The target is prefoldin subunit 1 from Glycine subgenus Soja, the soybean group, and the sequence used may cover only one domain of the protein. The binder is a nanobody of 124 residues, with three variable loops, CDR1 to CDR3.

Target sequence: MASISPSSSNTSPSAADLTKQLRLHEVAIAELNNQPSSRAVYQRDGNIFFRTTIQTATATEQKQLESAQAKLKSLN

Starting nanobody: QVKLEESGGGSVQTGGSLRLTCAASGRTSSLKLMGWFRQAPGKEREFVSGIDLSDGITGYADSVKGRFTISRDNAKNTVDLQMNSLKPEDTAIYYCAATRGYYMLEGGEGIDYWGQGTQVTVSS

Structure prediction before any mutation:
Amino acid sequence: MASISPSSSNTSPSAADLTKQLRLHEVAIAELNNQPSSRAVYQRDGNIFFRTTIQTATATEQKQLESAQAKLKSLN
Amino acid sequence: QVKLEESGGGSVQTGGSLRLTCAASGRTSSLKLMGWFRQAPGKEREFVSGIDLSDGITGYADSVKGRFTISRDNAKNTVDLQMNSLKPEDTAIYYCAATRGYYMLEGGEGIDYWGQGTQVTVSS
């Protein structure tokens, strides 16, 4: 799976940009799901960069995936 | 590709200080986070500190909080780890890490780019 940055910077993301973002989040979720549930994750959320859990990090990635899917669907 | 190169490691006595520097080169514009991991003999690799390259927000493992400070250079090509009040428990190989993602797993799984490592030894 391609390791492409989700922050392709344009004023509005294209369908290609959104597809790349969606795949990045899918890969991240798969990687997180392959970890022991006790594995700590350090993640940026809001104004802090903090220790969190696999479950919380996965939920964040899932929300980002769903946001990208909605944006892509709205372009059709 | 991105290349990460560490410098500044060495030996110090308990209570001493060292400053590590990681220089990033290549296609660095895709990087989101940089940070430091360490691995002591016989132990698993562990997260030490991270920094968001876009706005400089930092994070630390509990074991180093208050003693270590991560920072980025204004030239935007280096990340430093200032290590103060060093303890023998800090003895390890320190690795610079960089990722295009938004998280770092404690063991370093899924990190996109690693440096070669630099030894830090703290004697009693």
């Amino acid at each position: 799976m391609a390791s492409i940055s989700p922050s392709s910077s344009n004023t509005s993301p294209s369908a290609a940009d959104l597809t790349k973002q969606l795949r990045l989040h899918e890969v991240a979720i798969a990687e997180l799901n392959n970890q022991p549930s006790s594995r700590a994750v350090y993640q940026r959320d809001g104004n802090i960069f903090f220790r969190t859990t696999i479950q919380t990090a996965t939920a964040t990635e899932q929300k980002q995936l769903e946001s990208a899917q909605a944006k892509l669907k709205s372009l059709n | 590709q991105v290349k990460l190169e560490e410098s500044g490691g060495g030996s110090v006595q308990t209570g001493g200080s060292l400053r590590l520097t990681c220089a990033a080169s290549g296609r660095t514009s895709s990087l989101k986070l940089m940070g430091w991991f360490r691995q002591a003999p016989g132990k698993e690799r562990e997260f030490v500190s991270g920094i968001d390259l876009s706005d400089g927000i930092t994070g630390y493992a509990d074991s180093v909080k208050g003693r270590f400070t991560i920072s980025r250079d204004n030239a935007k090509n280096t990340v430093d780890l200032q290590m103060n009040s060093l303890k023998p428990e800090d003895t390890a190989i320190y690795y610079c890490a960089a990722t295009r993602g938004y998280y770092m797993l404690e063991g370093g799984e899924g990190i996109d780019y690693w440096g070669q490592g630099t030894q830090v030894t703290v004697s009693s």

The site on the target combines a helical surface (Leu24, Ala28, Glu31, Leu32 and Glu61), strands (Val41 to Arg44, Ile48, Phe49 and Arg51) and loops that include Gln35, Arg39 and Ala40. Numbering runs sequentially along each chain and follows no antibody scheme.

All structures and changes in binding described here come from computation, not experiment. Each candidate is made from the running best and compared with it. At first that is the starting nanobody, which the model cannot place reliably on the target.

Leu105Arg, in CDR3, comes out behind in the prediction. A hydrophobic side chain becomes a long, positively charged one, but neither version has a dependable pose, so no contact can account for the difference.

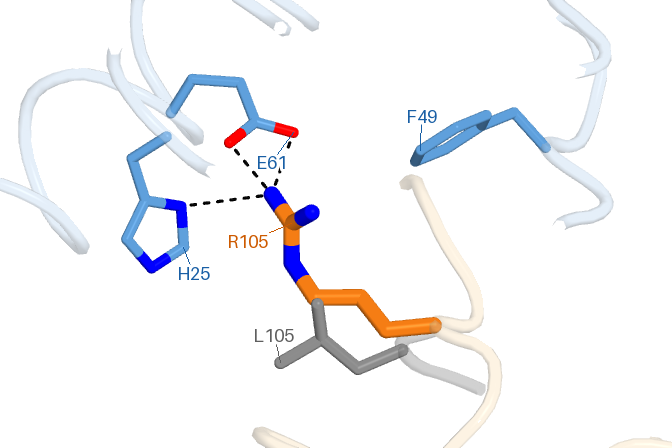
Leu105Arg near target His25, Phe49 and Glu61, with the old binder laid onto the new pose, the old side chain gray, the new one orange and target residues blue. Dashes in these pictures mark polar contacts in a single prediction; the description keeps to bonds found in a majority of the models.

Leu105Met is also less likely to bind, by the model. Methionine keeps the hydrophobic character while trading leucine's branch for a flexible chain. The placement stays uncertain and offers no explanation.

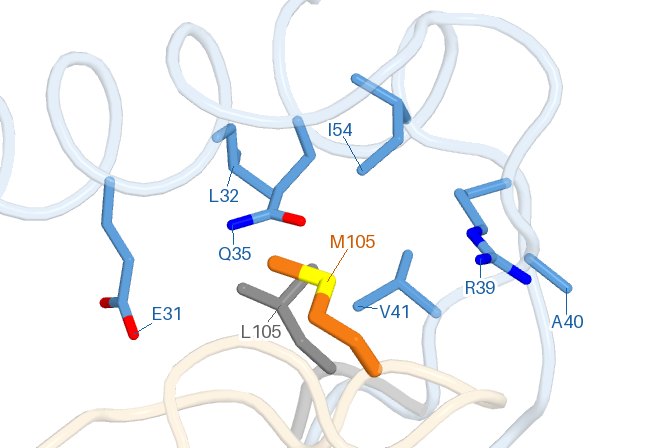
Leu105Met with target residues including Glu31, Leu32, Gln35 and Val41.

Ser30Thr + Glu106Tyr is predicted to be damaging. The pair adds a methyl group in CDR1 and swaps an acid for an aromatic ring in CDR3. There is still no trustworthy interface, and the two effects cannot be separated.

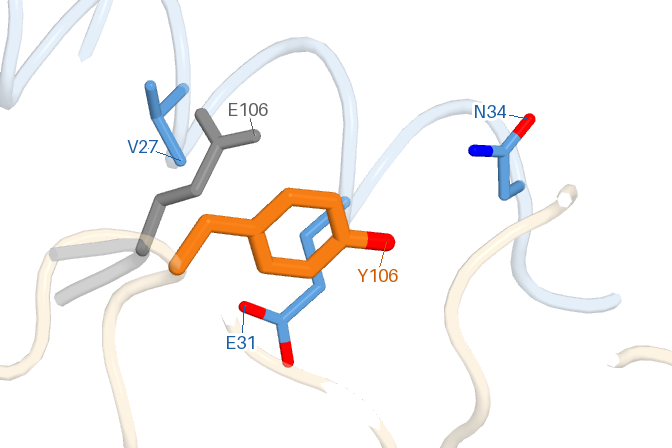
Glu106Tyr near target Val27, Glu31 and Asn34, with the old binder laid onto the new pose.

With Leu33Val + Ile57Phe, the candidate falls behind in the prediction. One hydrophobic side chain shrinks in CDR1 and another grows in CDR2, without settling the nanobody on the target. The starting sequence remains the running best.

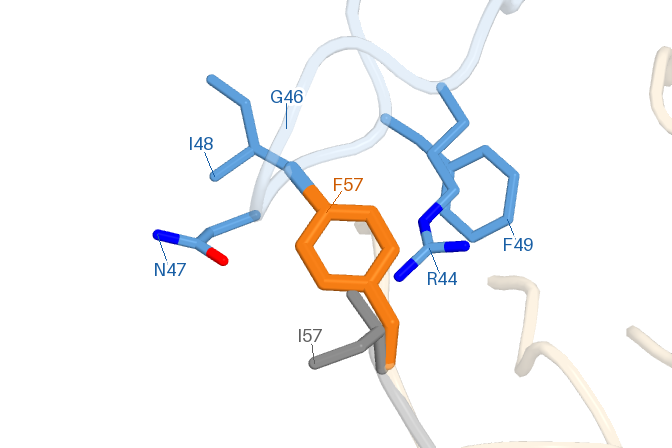
Ile57Phe near target Arg44, Asn47, Ile48 and Phe49, with the old binder laid onto the new pose.

Tyr102Ser, in CDR3, comes out far ahead in the prediction and becomes the running best. A confident pose now appears. The backbone of Ser102 hydrogen bonds to the backbone of target Arg44, and the serine also forms a hydrogen bond with target Glu61. Backbone pairing requires two chains to come very close, so a plausible reading is that the bulky tyrosine keeps CDR3 away from the target's strand, while serine lets it approach.

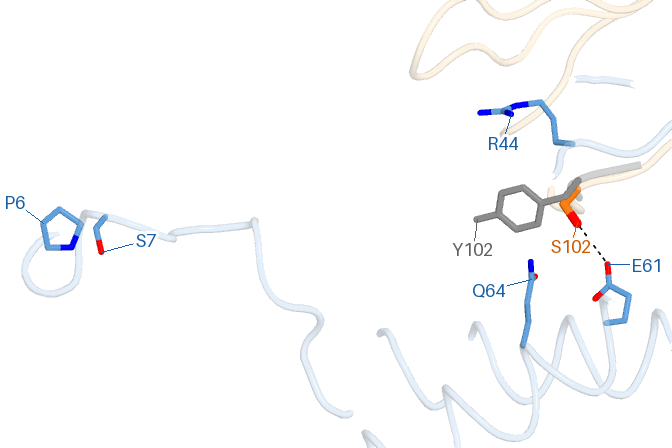
Tyr102Ser with target residues including Arg44, Glu61 and Gln64.

Met104Thr is predicted to destabilize the complex severely. Met104 pairs through its backbone with target Tyr42, and with threonine the whole pose becomes unreliable. Threonine has the same backbone groups, so that bond alone does not explain the loss. Its branch next to the backbone may disturb the local fit, or methionine's length may help support the loop.

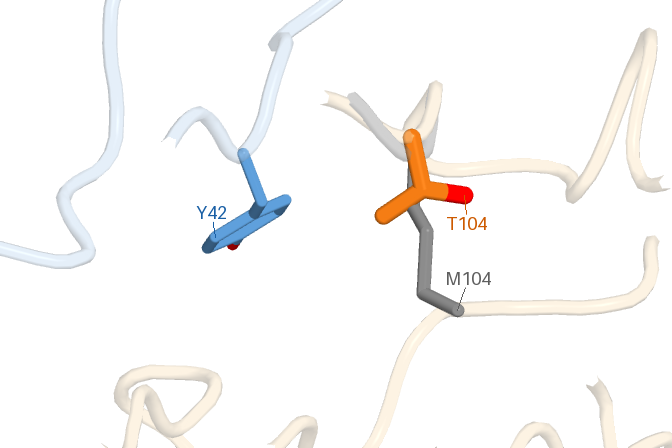
Met104Thr beside target Tyr42.

Leu105Val + Glu106Pro is far less likely to bind, by the model. In the running best, Leu105 rests against target Glu31 and Gln35. Glu106 lies along target Arg39 and Ala40, forms salt bridges with Arg39 and Arg51, and hydrogen bonds to the Ala40 backbone, partly through its own backbone. The candidate has no dependable pose. Proline lacks both the charge and a backbone NH, making it a likely culprit, but the shorter valine could contribute too.

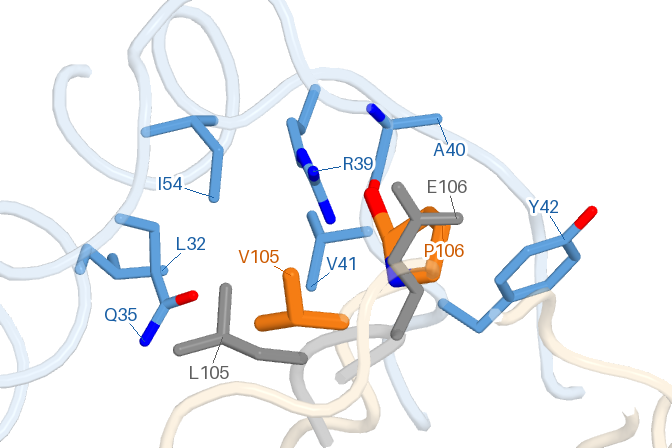
Leu105Val + Glu106Pro with target residues including Gln35, Arg39, Ala40 and Tyr42.

Gly50Arg + Gly107Leu lands far behind in the prediction. Gly50 in CDR2 only grazes target Phe49, and Gly107 in CDR3 is similarly marginal at target Arg39. With both enlarged, the model can no longer place the binder confidently. Crowding, or a new positive charge near an arginine-rich site, could be responsible, though neither replacement is tested alone.

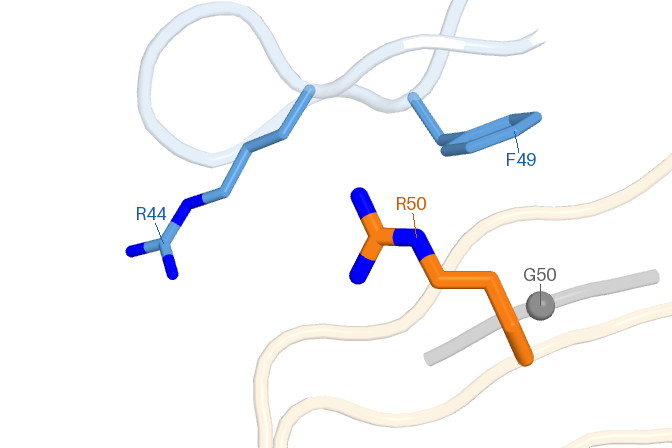
Gly50Arg near target Arg44 and Phe49.

Thr58Ser is predicted to be tolerated, with essentially no change. Both side chains just brush target Phe49, so the methyl group removed from CDR2 seems to do little at the interface. The running best keeps threonine.

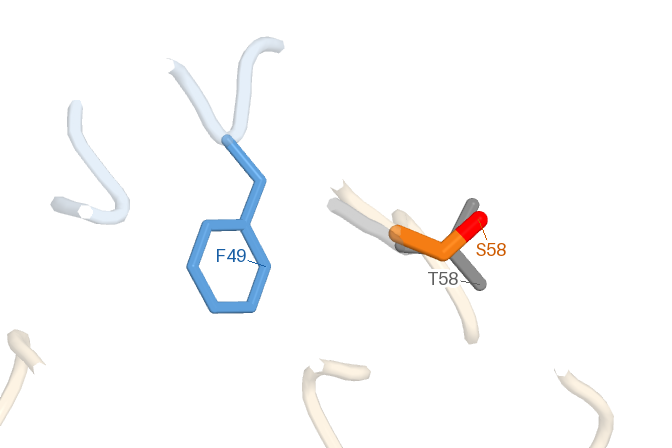
Thr58Ser beside target Phe49.

The model finds Ile51Leu + Leu105Phe much less likely to bind. Ile51 has only a glancing contact with target Phe49, whereas Leu105 sits against target Glu31 and Gln35, and the pose is lost when both change. A rigid ring may fit poorly in leucine's space, but the replacement at 51 could also disturb the nanobody's own packing.

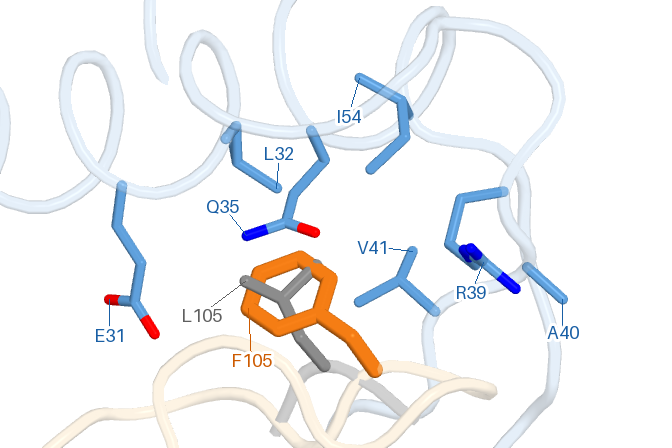
Leu105Phe with target residues including Glu31, Leu32, Gln35 and Val41.

Leu105Ala is predicted to be severely damaging. Alanine cuts away most of the side chain that lies against target Glu31 and Gln35, and no reliable pose remains. This replacement isolates the position. Together with the earlier arginine and methionine results, it suggests that leucine's particular size and shape matter, beyond simply being hydrophobic.

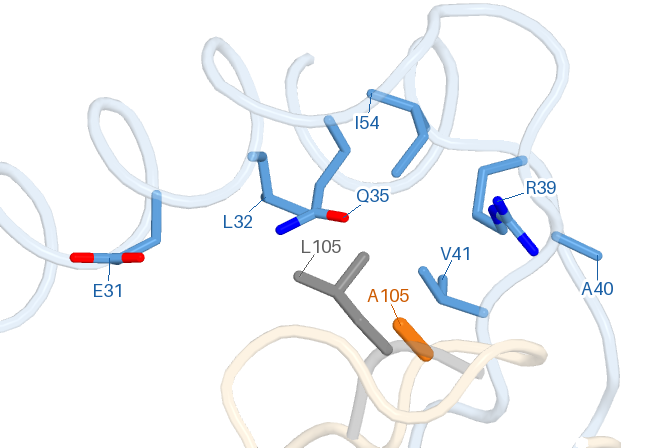
Leu105Ala with target residues including Glu31, Gln35, Val41 and Ile54.

Gly107Asn is predicted to stabilize the complex greatly and joins Ser102 in the running best. Where glycine hardly reaches target Arg39, asparagine packs against it. The binder's Tyr103 also gains contact with target Glu31, and Leu105 with target Val41. A modest polar side chain suits the surroundings of an arginine, and replacing flexible glycine may steady the loop. The position clearly accepts a side chain, so the earlier loss with Gly50Arg + Gly107Leu does not mean that glycine is required here.

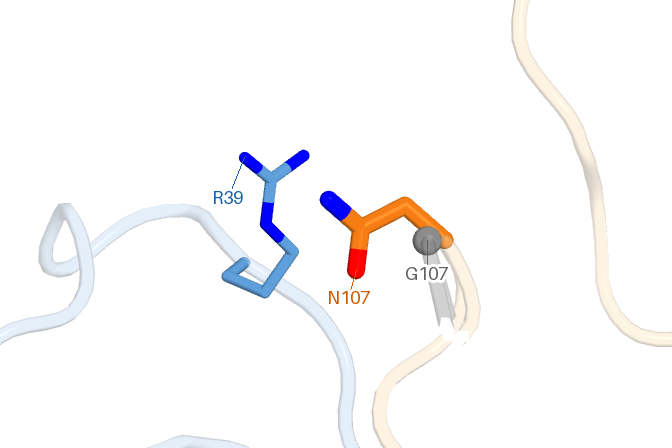
Gly107Asn beside target Arg39.

Tyr103Phe comes out behind in the prediction. Either ring nestles among target Ala28, Glu31, Leu32, Val41 and Gln43, but phenylalanine loses the hydrogen bond to Glu31 and the contact with Glu61. Elsewhere, the binder's Arg100 leaves target Leu24, and Leu105 leaves target Glu31. Since only a hydroxyl is removed, that group appears to anchor the ring and help hold its neighbours in place.

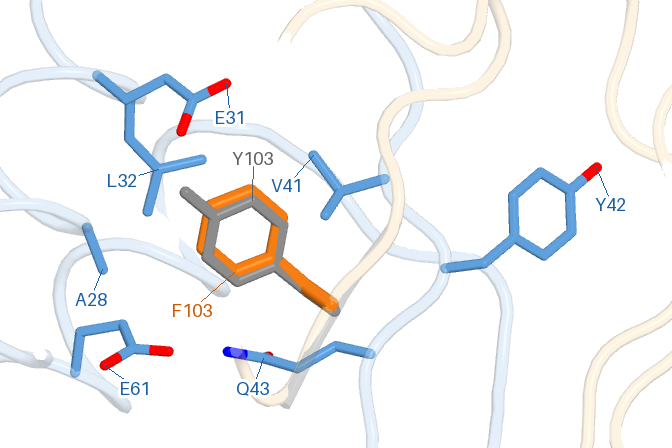
Tyr103Phe with target residues including Ala28, Glu31, Leu32, Val41, Gln43 and Glu61.

Gly101Leu + Glu109Asp is predicted to be advantageous, and both replacements are carried forward. Gly101 has no lasting target contact, while Leu101 packs on target Leu24, a natural hydrophobic partner. Glu109 only skims target Glu31 and Gln35, while the shorter Asp109 forms a salt bridge with target Arg39.

The binder's Tyr103 gains a hydrogen bond to the backbone of target Ala28, and the backbone of Gly110 gains one to target Glu31. Ser102 and Tyr103 both lose touch with target Glu61, which suggests that those contacts are dispensable. Either replacement, or both, could drive the gain.

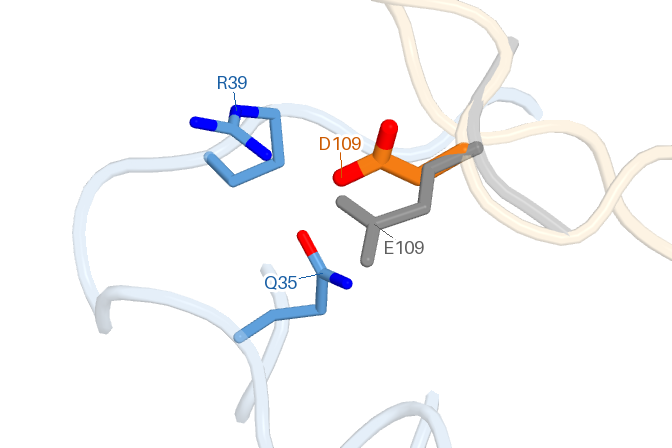
Glu109Asp near target Gln35 and Arg39.

Arg100Lys + Leu101Arg makes binding less likely, by the model. Lys100 still lies on target Leu24, but Arg101 gives up that packing for a salt bridge with target Glu31. The binder's Tyr103 regains target Glu61 and loses its bond to the backbone of target Ala28. Hydrophobic cover for Leu24 may be worth more than the new charge pair, although the lysine may share the blame.

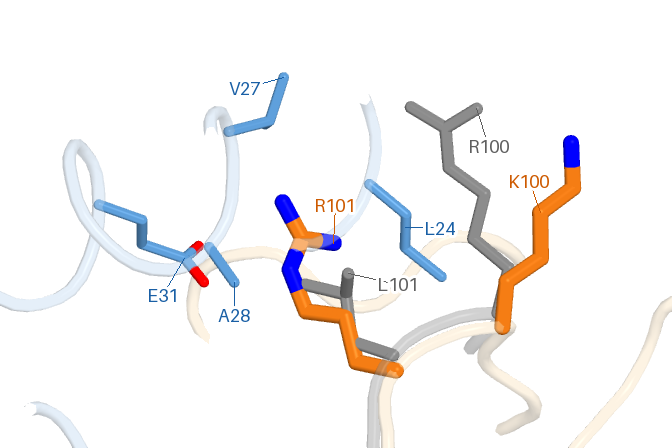
Arg100Lys + Leu101Arg with target Leu24, Val27, Ala28 and Glu31.

Asp52Glu, in CDR2, is predicted to destabilize the complex. Both acids pack against target Arg44 and form a salt bridge with it, so the differences lie around them. The binder's Leu33 loses contact with Arg44, Ser102 loses its backbone bond to it, and Asp109 loses its salt bridge with target Arg39. New contacts from Ile57 to target Phe49 and from Tyr103 to target Glu61 do not compensate. The extra methylene probably preserves the charge pair at the cost of shifting the interface.

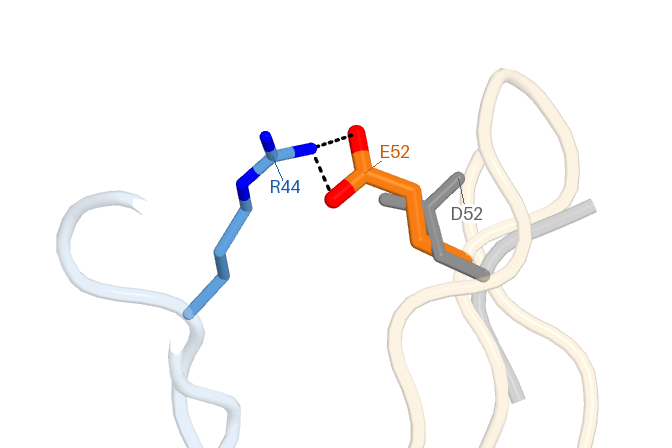
Asp52Glu beside target Arg44.

Ile51Pro + Gly59Ser comes out behind in the prediction. Ser59 improves on glycine's faint contact with target Phe49, packing on it and hydrogen bonding to its backbone, while Pro51 has no steady contact. The binder's Glu44 gains a salt bridge with target Arg39, and Tyr103 touches target Glu61. However, Leu33 and Ile57 both come away from target Arg44, and Glu106 stops packing on target Arg39. Proline may distort the base of CDR2, but the pairing leaves the effect of each replacement unknown.

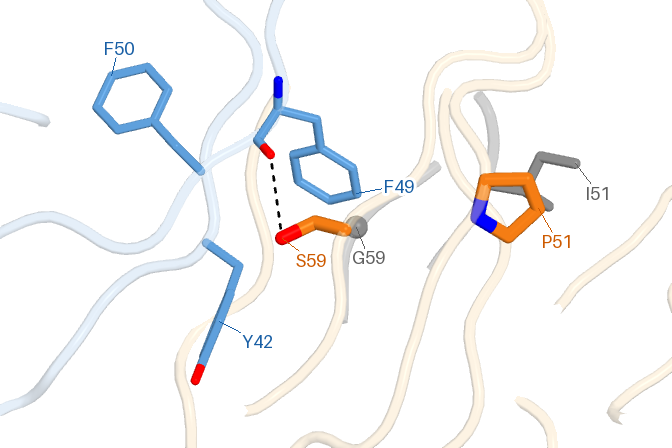
Ile51Pro + Gly59Ser with target Tyr42, Phe49 and Phe50.

The best design overall carries Gly101Leu + Tyr102Ser + Gly107Asn + Glu109Asp, all in CDR3. It comes out far ahead of the start in the prediction and has a confidently modelled interface.

Final nanobody: QVKLEESGGGSVQTGGSLRLTCAASGRTSSLKLMGWFRQAPGKEREFVSGIDLSDGITGYADSVKGRFTISRDNAKNTVDLQMNSLKPEDTAIYYCAATRLSYMLENGDGIDYWGQGTQVTVSS

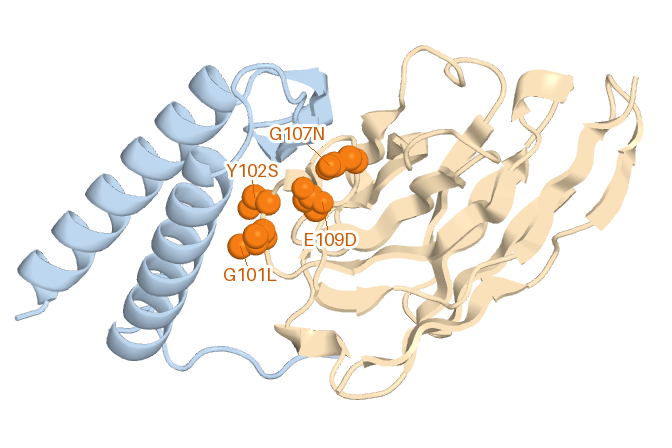
The whole final complex, with the target pale blue, the binder pale orange and side chains that differ from the start as orange spheres.

For this target, the predictions favor a CDR3 that runs along the strand, with the backbones of binder residues 102, 104 and 106 pairing with target Arg44, Tyr42 and Ala40. They prefer a small serine at 102, methionine over threonine at 104, and leucine at 105 against target Glu31, Gln35 and Val41. Tyrosine at 103 supplies both a ring to pack between helix and strand and a hydroxyl for target Glu31. Leucine at 101 suits target Leu24, though its benefit is seen only together with Asp109.

The target's arginines are best met by well-placed acids: the binder's Asp52 and Asp55 at Arg44, Glu106 at Arg51, and Asp109 at Arg39. Packing completes these sites, with the binder's Leu33 and Ile57 on Arg44 and Asn107 on Arg39. Position 58 accepts serine or threonine.

The predictions argue against a bulky ring at 102, removing the hydroxyl at 103, replacing Leu105 or lengthening Asp52. With less certainty, because they occur only in pairs, they also disfavor proline at 51 or 106 and arginine at 50 or 101. A new salt bridge or hydrogen bond is not favored when it comes at the expense of the packing and backbone pairing already in place.